Working Through Binder Swaps Against a YdhG-like Domain

The target is the YdhG-like domain-containing protein from Actinomycetota.

Target sequence: MPRTVIDDYLDTVAPVPRATLEKLRQDLHSLLPGVEECISYGLPAFRHDGVVLAAFAAGKQFCSYYPMSGSVLSRIPEAERFEQTKGSLHFDHDRPLPKALVKKMVNERRRIELEKRAKRVKK

Starting binder, a nanobody, with both chains numbered sequentially: EVQLVESGGGLVQPGGSLRLSCAASGRLFEDLLIGWFRQAPGQEREFVALIHWLVAYTDYSDSAKGRFTISRDNAKNTVYLQMNSLKPEDTGVYFCAARAPGPDDVQYWGQGTQVTVSS

In silico complex, binder last:
């Protein structure tokens, strides 16, 4: 696969969180066939059908997952064990997110986008 | 939870400058876009500028471009808005605001600081 902007980002990340984020990257491609890697809000991100559905970053003490909506995490009970804001979820540098949780977050974000598209058709 | 405290508002003449500060505290604010909205009397709050703590990202409204600069000092957990060439139309309450990346609304608001541009 050709080098992308996410490879450029990951080159700046220390080895342990880099491996953790690489696993998340692979899971997102598995869950979203044909997903496009991009930069959104300055973050490595994943676009599918014109919609950014996920982004991530490494901080000094943790990794962050961004569901790209403030309404996602509150609807997923499995997310409660992670430190979070309404629109970000923290996980340890050496503890990848379970793929099942990533799937739920991506699916909920997609559901929110489909609701928004249904409303826009009225106008 | 994220808490945001603004300072630096005041009275200034047209053409003058002010620097607003927003001190952030709490867990996890580094994940967010932080910046500024403003509200003139009888108007809705309008976007001014945003910055991300961890990555090189800024965004400005059309009215702010070229006159205002948003910046951050990560050691002080503070975001700044440098406002130059102020006009009476810039008068209003300036709110520090934080939101996650994405199309959603602001999730955390400060109390606001008054900026008045008048002769």
């Amino acid at each position: 696969m050709p080098r992308t902007v996410i490879d450029d980002y990951l080159d700046t990340v220390a080895p342990v969180p880099r491996a953790t984020l690489e696993k998340l990257r692979q899971d997102l491609h598995s869950l979203l066939p044909g997903v496009e890697e991009c930069i959104s809000y300055g973050l490595p991100a994943f676009r599918h059908d014109g919609v950014v559905l996920a982004a991530f970053a490494a901080g000094k003490q943790f990794c962050s997952y961004y569901p790209m909506s403030g309404s996602v995490l509150s609807r997923i009970p499995e997310a409660e064990r992670f430190e979070q804001t309404k629109g970000s979820l923290h996980f340890d540098h050496d503890r990848p997110l379970p793929k099942a949780l990533v799937k739920k977050m991506v699916n909920e974000r997609r559901r929110i986008e489909l609701e928004k598209r249904a409303k826009r058709v009225k106008k | 939870e994220v808490q945001l405290v603004e300072s630096g508002g005041g009275l200034v003449q047209p053409g003058g400058s002010l620097r607003l500060s927003c001190a952030a505290s709490g867990r996890l604010f580094e994940d967010l876009l932080i910046g500024w909205f403003r509200q003139a009397p009888g108007q809705e709050r309008e976007f001014v500028a945003l910055i991300h703590w961890l990555v090189a990202y800024t965004d400005y409204s059309d009215s702010a471009k070229g006159r205002f600069t948003i910046s951050r000092d990560n050691a002080k957990n503070t975001v700044y808005l440098q406002m130059n060439s102020l006009k009476p139309e810039d008068t209003g309450v300036y709110f520090c605001a934080a939101r996650a990346p994405g199309p959603d609304d602001v999730q955390y608001w400060g109390q606001g600081t008054q900026v008045t541009v008048s002769s």

All structures and binding effects described here are inferred by computation; none has been observed in an experiment.

1. Q: The first reference is the starting binder. Its Leu32 (CDR1) only grazes the target's Thr85, while Arg99 (CDR3) hydrogen-bonds to the target's Tyr41. How does the double swap L32H, R99V alter the way the binder recognises the target?

A: Recognition is predicted to worsen, so the reference stays. His32 still only grazes Thr85, and Val99 makes no lasting contact. Valine's side chain cannot hydrogen-bond, which may account for part of the decline. Binder Leu28 also loses its contacts with Glu83 and His90, so the two swaps cannot be judged separately.

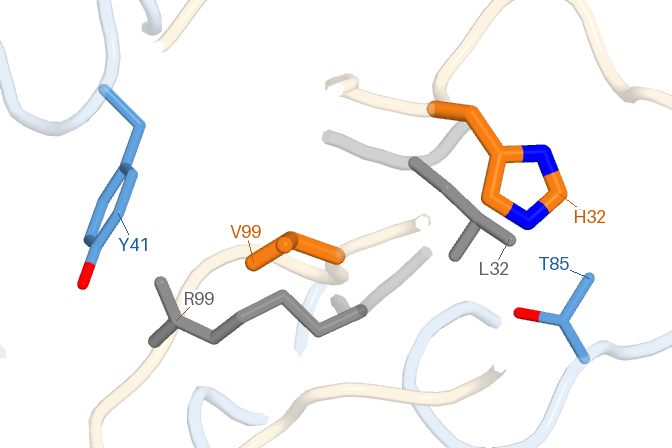
Close-up of L32H and R99V near target residues Tyr41 and Thr85, with the old side chains gray, the new ones orange and the target's residues blue. Throughout, dashed lines are the polar contacts of just the one model drawn; the text goes by what most predictions agree on, which may be fewer bonds.

2. Q: In CDR2, the reference's Val55 rests against target Gly42 and Leu43, and its Tyr57 against Tyr41 and Gly42. Would V55P with Y57R disrupt binding to the target?

A: Yes, binding is predicted to be badly disrupted, and the reference is kept. Pro55 keeps Gly42 but loses Leu43, Arg57 finds no stable partner, and the whole binder settles differently on the target. Losing tyrosine's aromatic ring beside Tyr41 is a plausible cause, though the proline may matter as much.

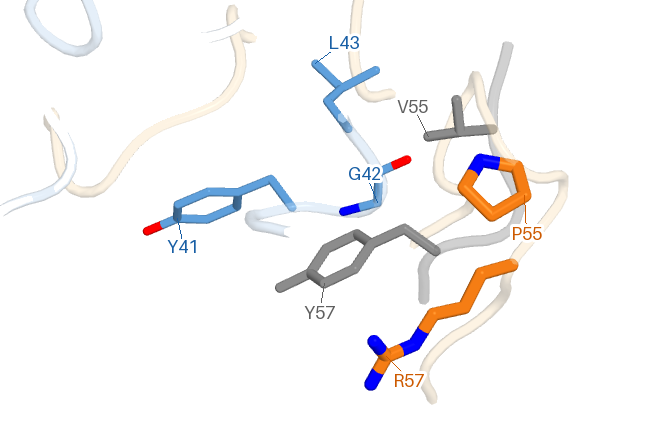
Close-up of V55P and Y57R with target residues Tyr41, Gly42 and Leu43.

3. Q: Arg27 (CDR1) forms a salt bridge with the target's Glu83. Asp104 (CDR3) hydrogen-bonds to Ser69 and to the backbone of Gly70. Is the binding of the binder to the target lower or higher after R27D and D104G?

A: Lower, by prediction, and the reference is unchanged. Neither new residue holds a steady contact. Asp27 carries the same negative charge as Glu83, so repulsion probably replaces attraction, while Gly104 has no side chain to bond with. The mutant does not show which loss costs more.

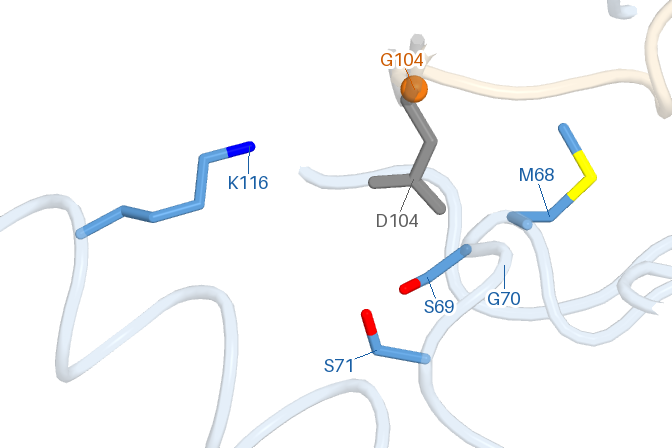
Close-up of D104G with target residues Met68, Ser69, Gly70, Ser71 and Lys116.

4. Q: Leu54 (CDR2) lightly touches target Tyr66, and its neighbour Val55 lies against Gly42 and Leu43. Does the pair L54T, V55I impair binding of this binder to the target?

A: Yes, the model expects binding to be impaired, and the reference holds its place. Thr54 loses the light touch on Tyr66, whereas Ile55 keeps both of valine's contacts. Binder Pro101 also comes away from Met68. Threonine's smaller, more polar side chain may suit Tyr66 less well, but these modest changes only partly explain the result.

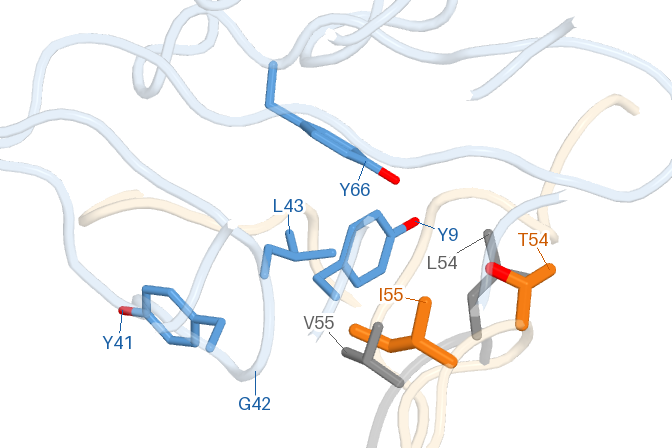
Close-up of L54T and V55I with target residues Tyr9, Tyr41, Gly42, Leu43 and Tyr66.

5. Q: Asp31 (CDR1) hydrogen-bonds to target Ser64, Ser88 and His90, and its backbone bonds to Tyr66. Ala100 (CDR3) sits against Gly87. If we introduced D31E and A100G, should we expect the binder to improve?

A: No, expect a steep decline, according to the prediction; the reference remains. Glu31 keeps the bonds to Ser64, Ser88 and His90, but the backbone bond to Tyr66 is gone, and Gly100 no longer holds Gly87. Glutamate has aspartate's charge on a longer side chain, so a tight fit may be upset. The glycine could contribute too.

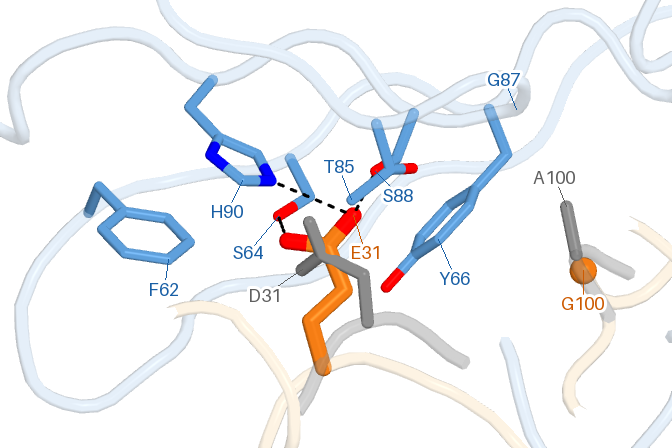
Close-up of D31E and A100G with target residues Phe62, Ser64, Tyr66, Thr85, Gly87, Ser88 and His90.

6. Q: Leu32 (CDR1) grazes target Thr85, and Val55 (CDR2) rests against Gly42 and Leu43. How does L32A together with V55I alter the way the binder recognises the target?

A: Recognition is predicted to worsen greatly, and the reference stands. The model cannot place this mutant reliably on the target, so there are no new contacts to interpret. Alanine does remove much of leucine's nonpolar surface, but whether that is the cause remains open.

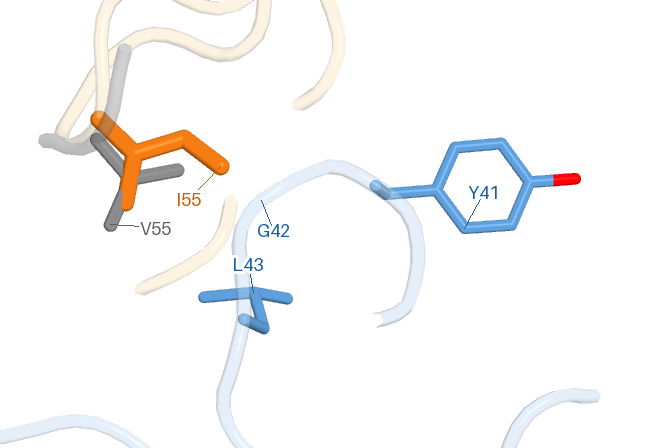
Close-up of V55I, with the mutant laid onto the earlier design's pose, beside target residues Tyr41, Gly42 and Leu43.

7. Q: In CDR3, Pro101 nestles among target Tyr41, Leu43, Tyr66 and Met68, while Gln107 lies along Lys86. Would P101D with Q107D disrupt binding to the target?

A: Yes, severe disruption is predicted, and the reference carries on. Again the model offers no trustworthy placement, so the new contacts are unknown. A likely factor is the charge that Asp101 brings to a largely nonpolar, aromatic patch, although the swap at 107 is not tested alone.

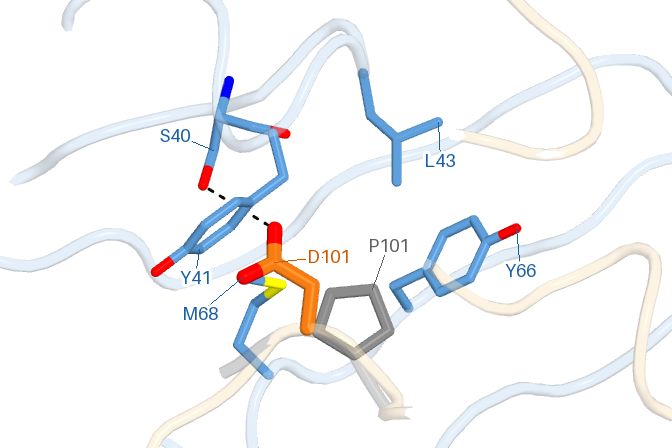
Close-up of P101D with target residues Ser40, Tyr41, Leu43, Tyr66 and Met68.

8. Q: Leu28 (CDR1) covers target Glu83, Thr85 and His90, and Ala100 (CDR3) touches Gly87. Is the binding of the binder to the target lower or higher after L28S and A100L?

A: Lower, the prediction says, so the reference is retained. Ser28 reaches only Thr85, while Leu100 still meets Gly87. Serine is smaller and more polar than leucine, which probably explains the lost coverage. The bulkier residue at 100 may also play a part.

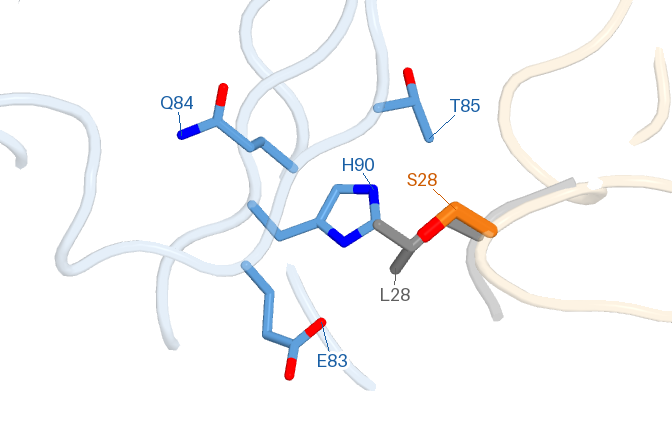
Close-up of L28S with target residues Glu83, Gln84, Thr85 and His90.

9. Q: Val55 (CDR2) rests against target Gly42 and Leu43. Pro103 (CDR3) makes only passing contact with Tyr41, Met68, Arg109 and Lys116. Does V55T with P103A impair binding of this binder to the target?

A: No, it is predicted to improve binding, and this mutant becomes the reference. Thr55 keeps both contacts, and its side chain adds a hydrogen bond to the backbone of Tyr41; Ala103 merely brushes Gly70. Threonine is close to valine in size but carries a hydroxyl, a likely advantage here. The share owed to P103A is unknown.

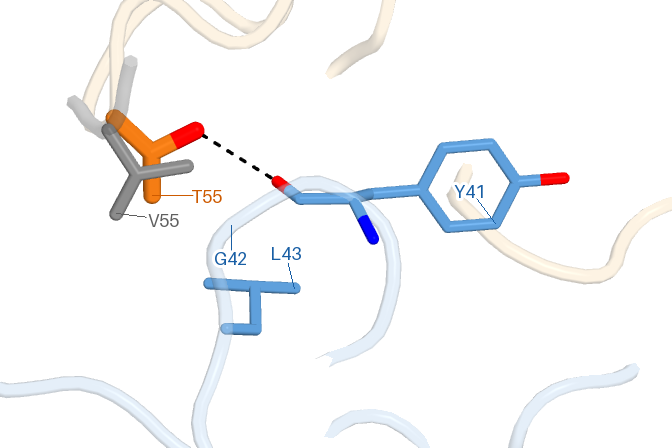
Close-up of V55T with target residues Tyr41, Gly42 and Leu43.

10. Q: In the new reference, His52 (CDR2) has only fleeting contact with target Tyr41, Leu43 and Tyr66, and Val106 (CDR3) has no steady contact. If we introduced H52M and V106P, should we expect the binder to improve?

A: Yes, a large improvement is expected from the model, and both swaps are carried forward in the reference. Met52 now sits firmly against Leu43, a sensible match of nonpolar side chains. Pro106 still touches nothing steadily, so any effect it has is not visible in the contacts. Binder Asp31 also regains its backbone bond to Tyr66.

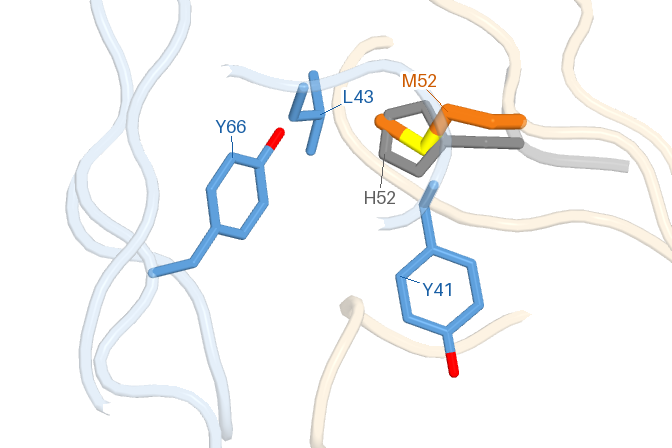
Close-up of H52M with target residues Tyr41, Leu43 and Tyr66.

11. Q: Leu33 (CDR1) lies against target Tyr41. Thr55 (CDR2) holds Gly42 and Leu43 and bonds to the backbone of Tyr41. How does L33F with T55Q alter the way the binder recognises the target?

A: Recognition is predicted to worsen sharply, leaving the reference in place. Phe33 still meets Tyr41, but Gln55 loses the hydrogen bond and only skims Tyr9, Gly42 and Leu43. Glutamine's longer side chain may fit this spot poorly, though the larger ring at 33 could also disturb the fit.

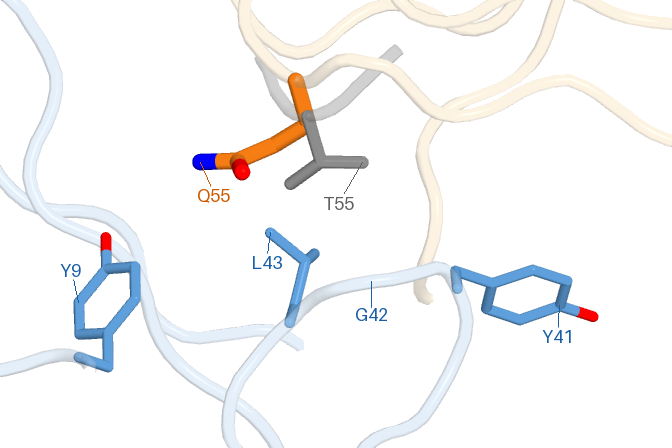
Close-up of T55Q with target residues Tyr9, Tyr41, Gly42 and Leu43.

12. Q: Leu28 (CDR1) covers target Glu83, Thr85 and His90. Gln107 (CDR3) touches Thr85 and Lys86 and bonds to the backbone of Lys86. Would L28N with Q107H disrupt binding to the target?

A: Yes, some disruption is predicted, and the reference is not replaced. Asn28 gives up Glu83, and His107 keeps its backbone bond but gives up Thr85. Asparagine's polarity probably suits this contact less than leucine does. Binder Arg27 also loses a hydrogen bond to Gln61.

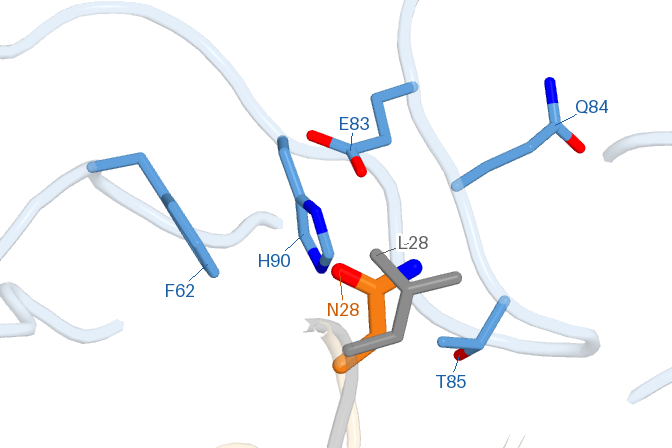
Close-up of L28N with target residues Phe62, Glu83, Gln84, Thr85 and His90.

13. Q: Leu32 (CDR1) now rests against target Thr85, and Ala100 (CDR3) against Gly87. Is the binding of the binder to the target lower or higher after L32Y and A100S?

A: Lower, as predicted, and the reference persists. Tyr32 still meets Thr85, and Ser100 even gains a hydrogen bond to the backbone of Gly87. The contacts at the swapped positions therefore do not explain the decline. Elsewhere, Arg27 loses its bond to Gln61 and Asp31 its contacts with Phe62 and Ser64, which may matter more.

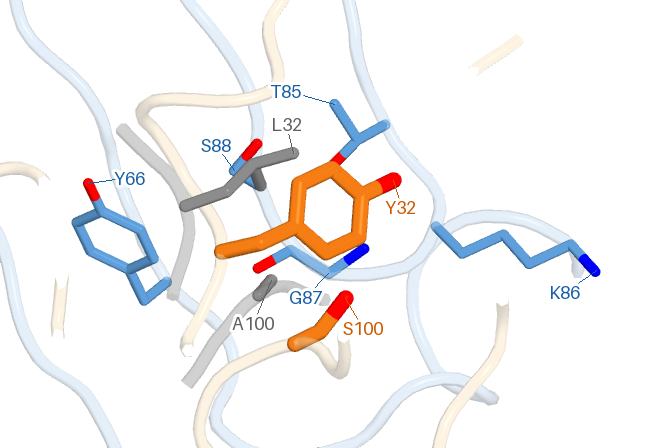
Close-up of L32Y and A100S with target residues Tyr66, Thr85, Lys86, Gly87 and Ser88.

14. Q: Both swaps fall in CDR3, where Arg99 lightly touches target Tyr41 and Ala100 sits against Gly87. Does R99K with A100D impair binding of this binder to the target?

A: Yes, impaired binding is predicted, and the reference survives. Lys99 touches Tyr41 as lightly as before, while Asp100 adds hydrogen bonds to Thr85 and the backbone of Gly87. Those gains come with the loss of Arg27's bond to Gln61 and Asp31's contacts with Phe62 and Ser64. Added charge at 100 may be unwelcome, but the contacts do not settle it.

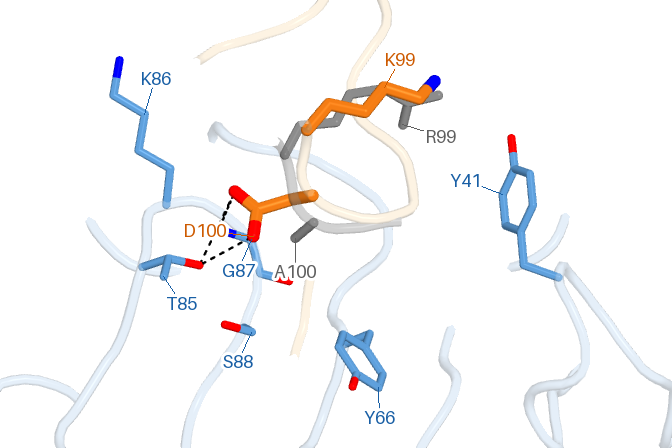
Close-up of R99K and A100D with target residues Tyr41, Tyr66, Thr85, Lys86, Gly87 and Ser88.

15. Q: Pro101 (CDR3) lies against target Tyr41, Tyr66 and Met68, and the adjoining Gly102 skims Tyr41, Met68, Ser69 and Gly70. If we introduced P101V and G102L, should we expect the binder to improve?

A: No, expect a marked decline, on the model's evidence; the reference is unchanged. Val101 loses Met68, while Leu102 settles against Met68 and Ser69. Leucine is far bulkier than glycine and may crowd this loop. Asp31 also loses its backbone bond to Tyr66.

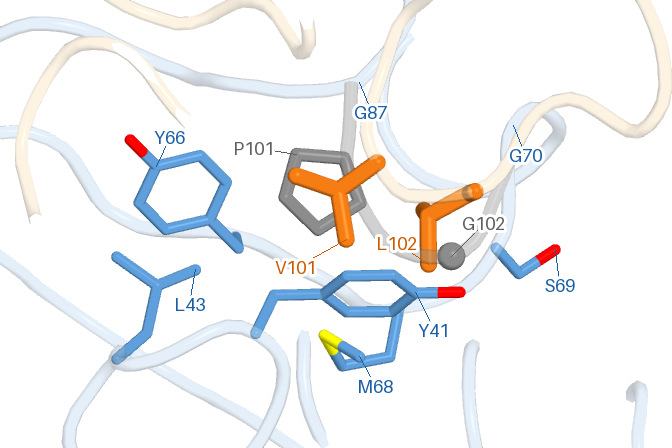
Close-up of P101V and G102L with target residues Tyr41, Leu43, Tyr66, Met68, Ser69, Gly70 and Gly87.

The best design overall is the reference from paragraph 10, which combines V55T, P103A, H52M and V106P and is predicted to bind far better than the starting binder.

Final sequence: EVQLVESGGGLVQPGGSLRLSCAASGRLFEDLLIGWFRQAPGQEREFVALIMWLTAYTDYSDSAKGRFTISRDNAKNTVYLQMNSLKPEDTGVYFCAARAPGADDPQYWGQGTQVTVSS

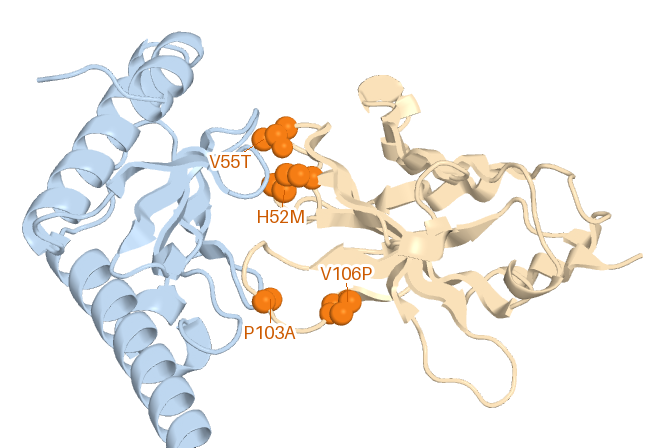
The whole final complex, with the target pale blue, the binder pale orange and the side chains that differ from the start shown as orange spheres.

What does this target want from a binder? In CDR1, the predictions favor a positive charge at 27 to face Glu83, a nonpolar leucine at 28 to cover Glu83, Thr85 and His90, and aspartate at 31 to bond with Ser64, Ser88 and His90. Glutamate at 31 keeps those bonds yet appears in a much weaker mutant. In CDR2, they favor methionine at 52 against Leu43, a compact threonine at 55 that also bonds to the backbone of Tyr41, and tyrosine at 57 beside Tyr41. In CDR3, they favor proline at 101 among Tyr41, Tyr66 and Met68, small alanine at 100 beside Gly87, and glutamine at 107 along Thr85 and Lys86.

The predictions advise against an acid at 27 or 101, polar replacements at 28, and proline, isoleucine or glutamine at 55. They also caution that extra hydrogen bonds, as at position 100, need not help if contacts elsewhere slip. Because every mutant carries two swaps, each of these preferences is a lead to test singly, not a settled rule.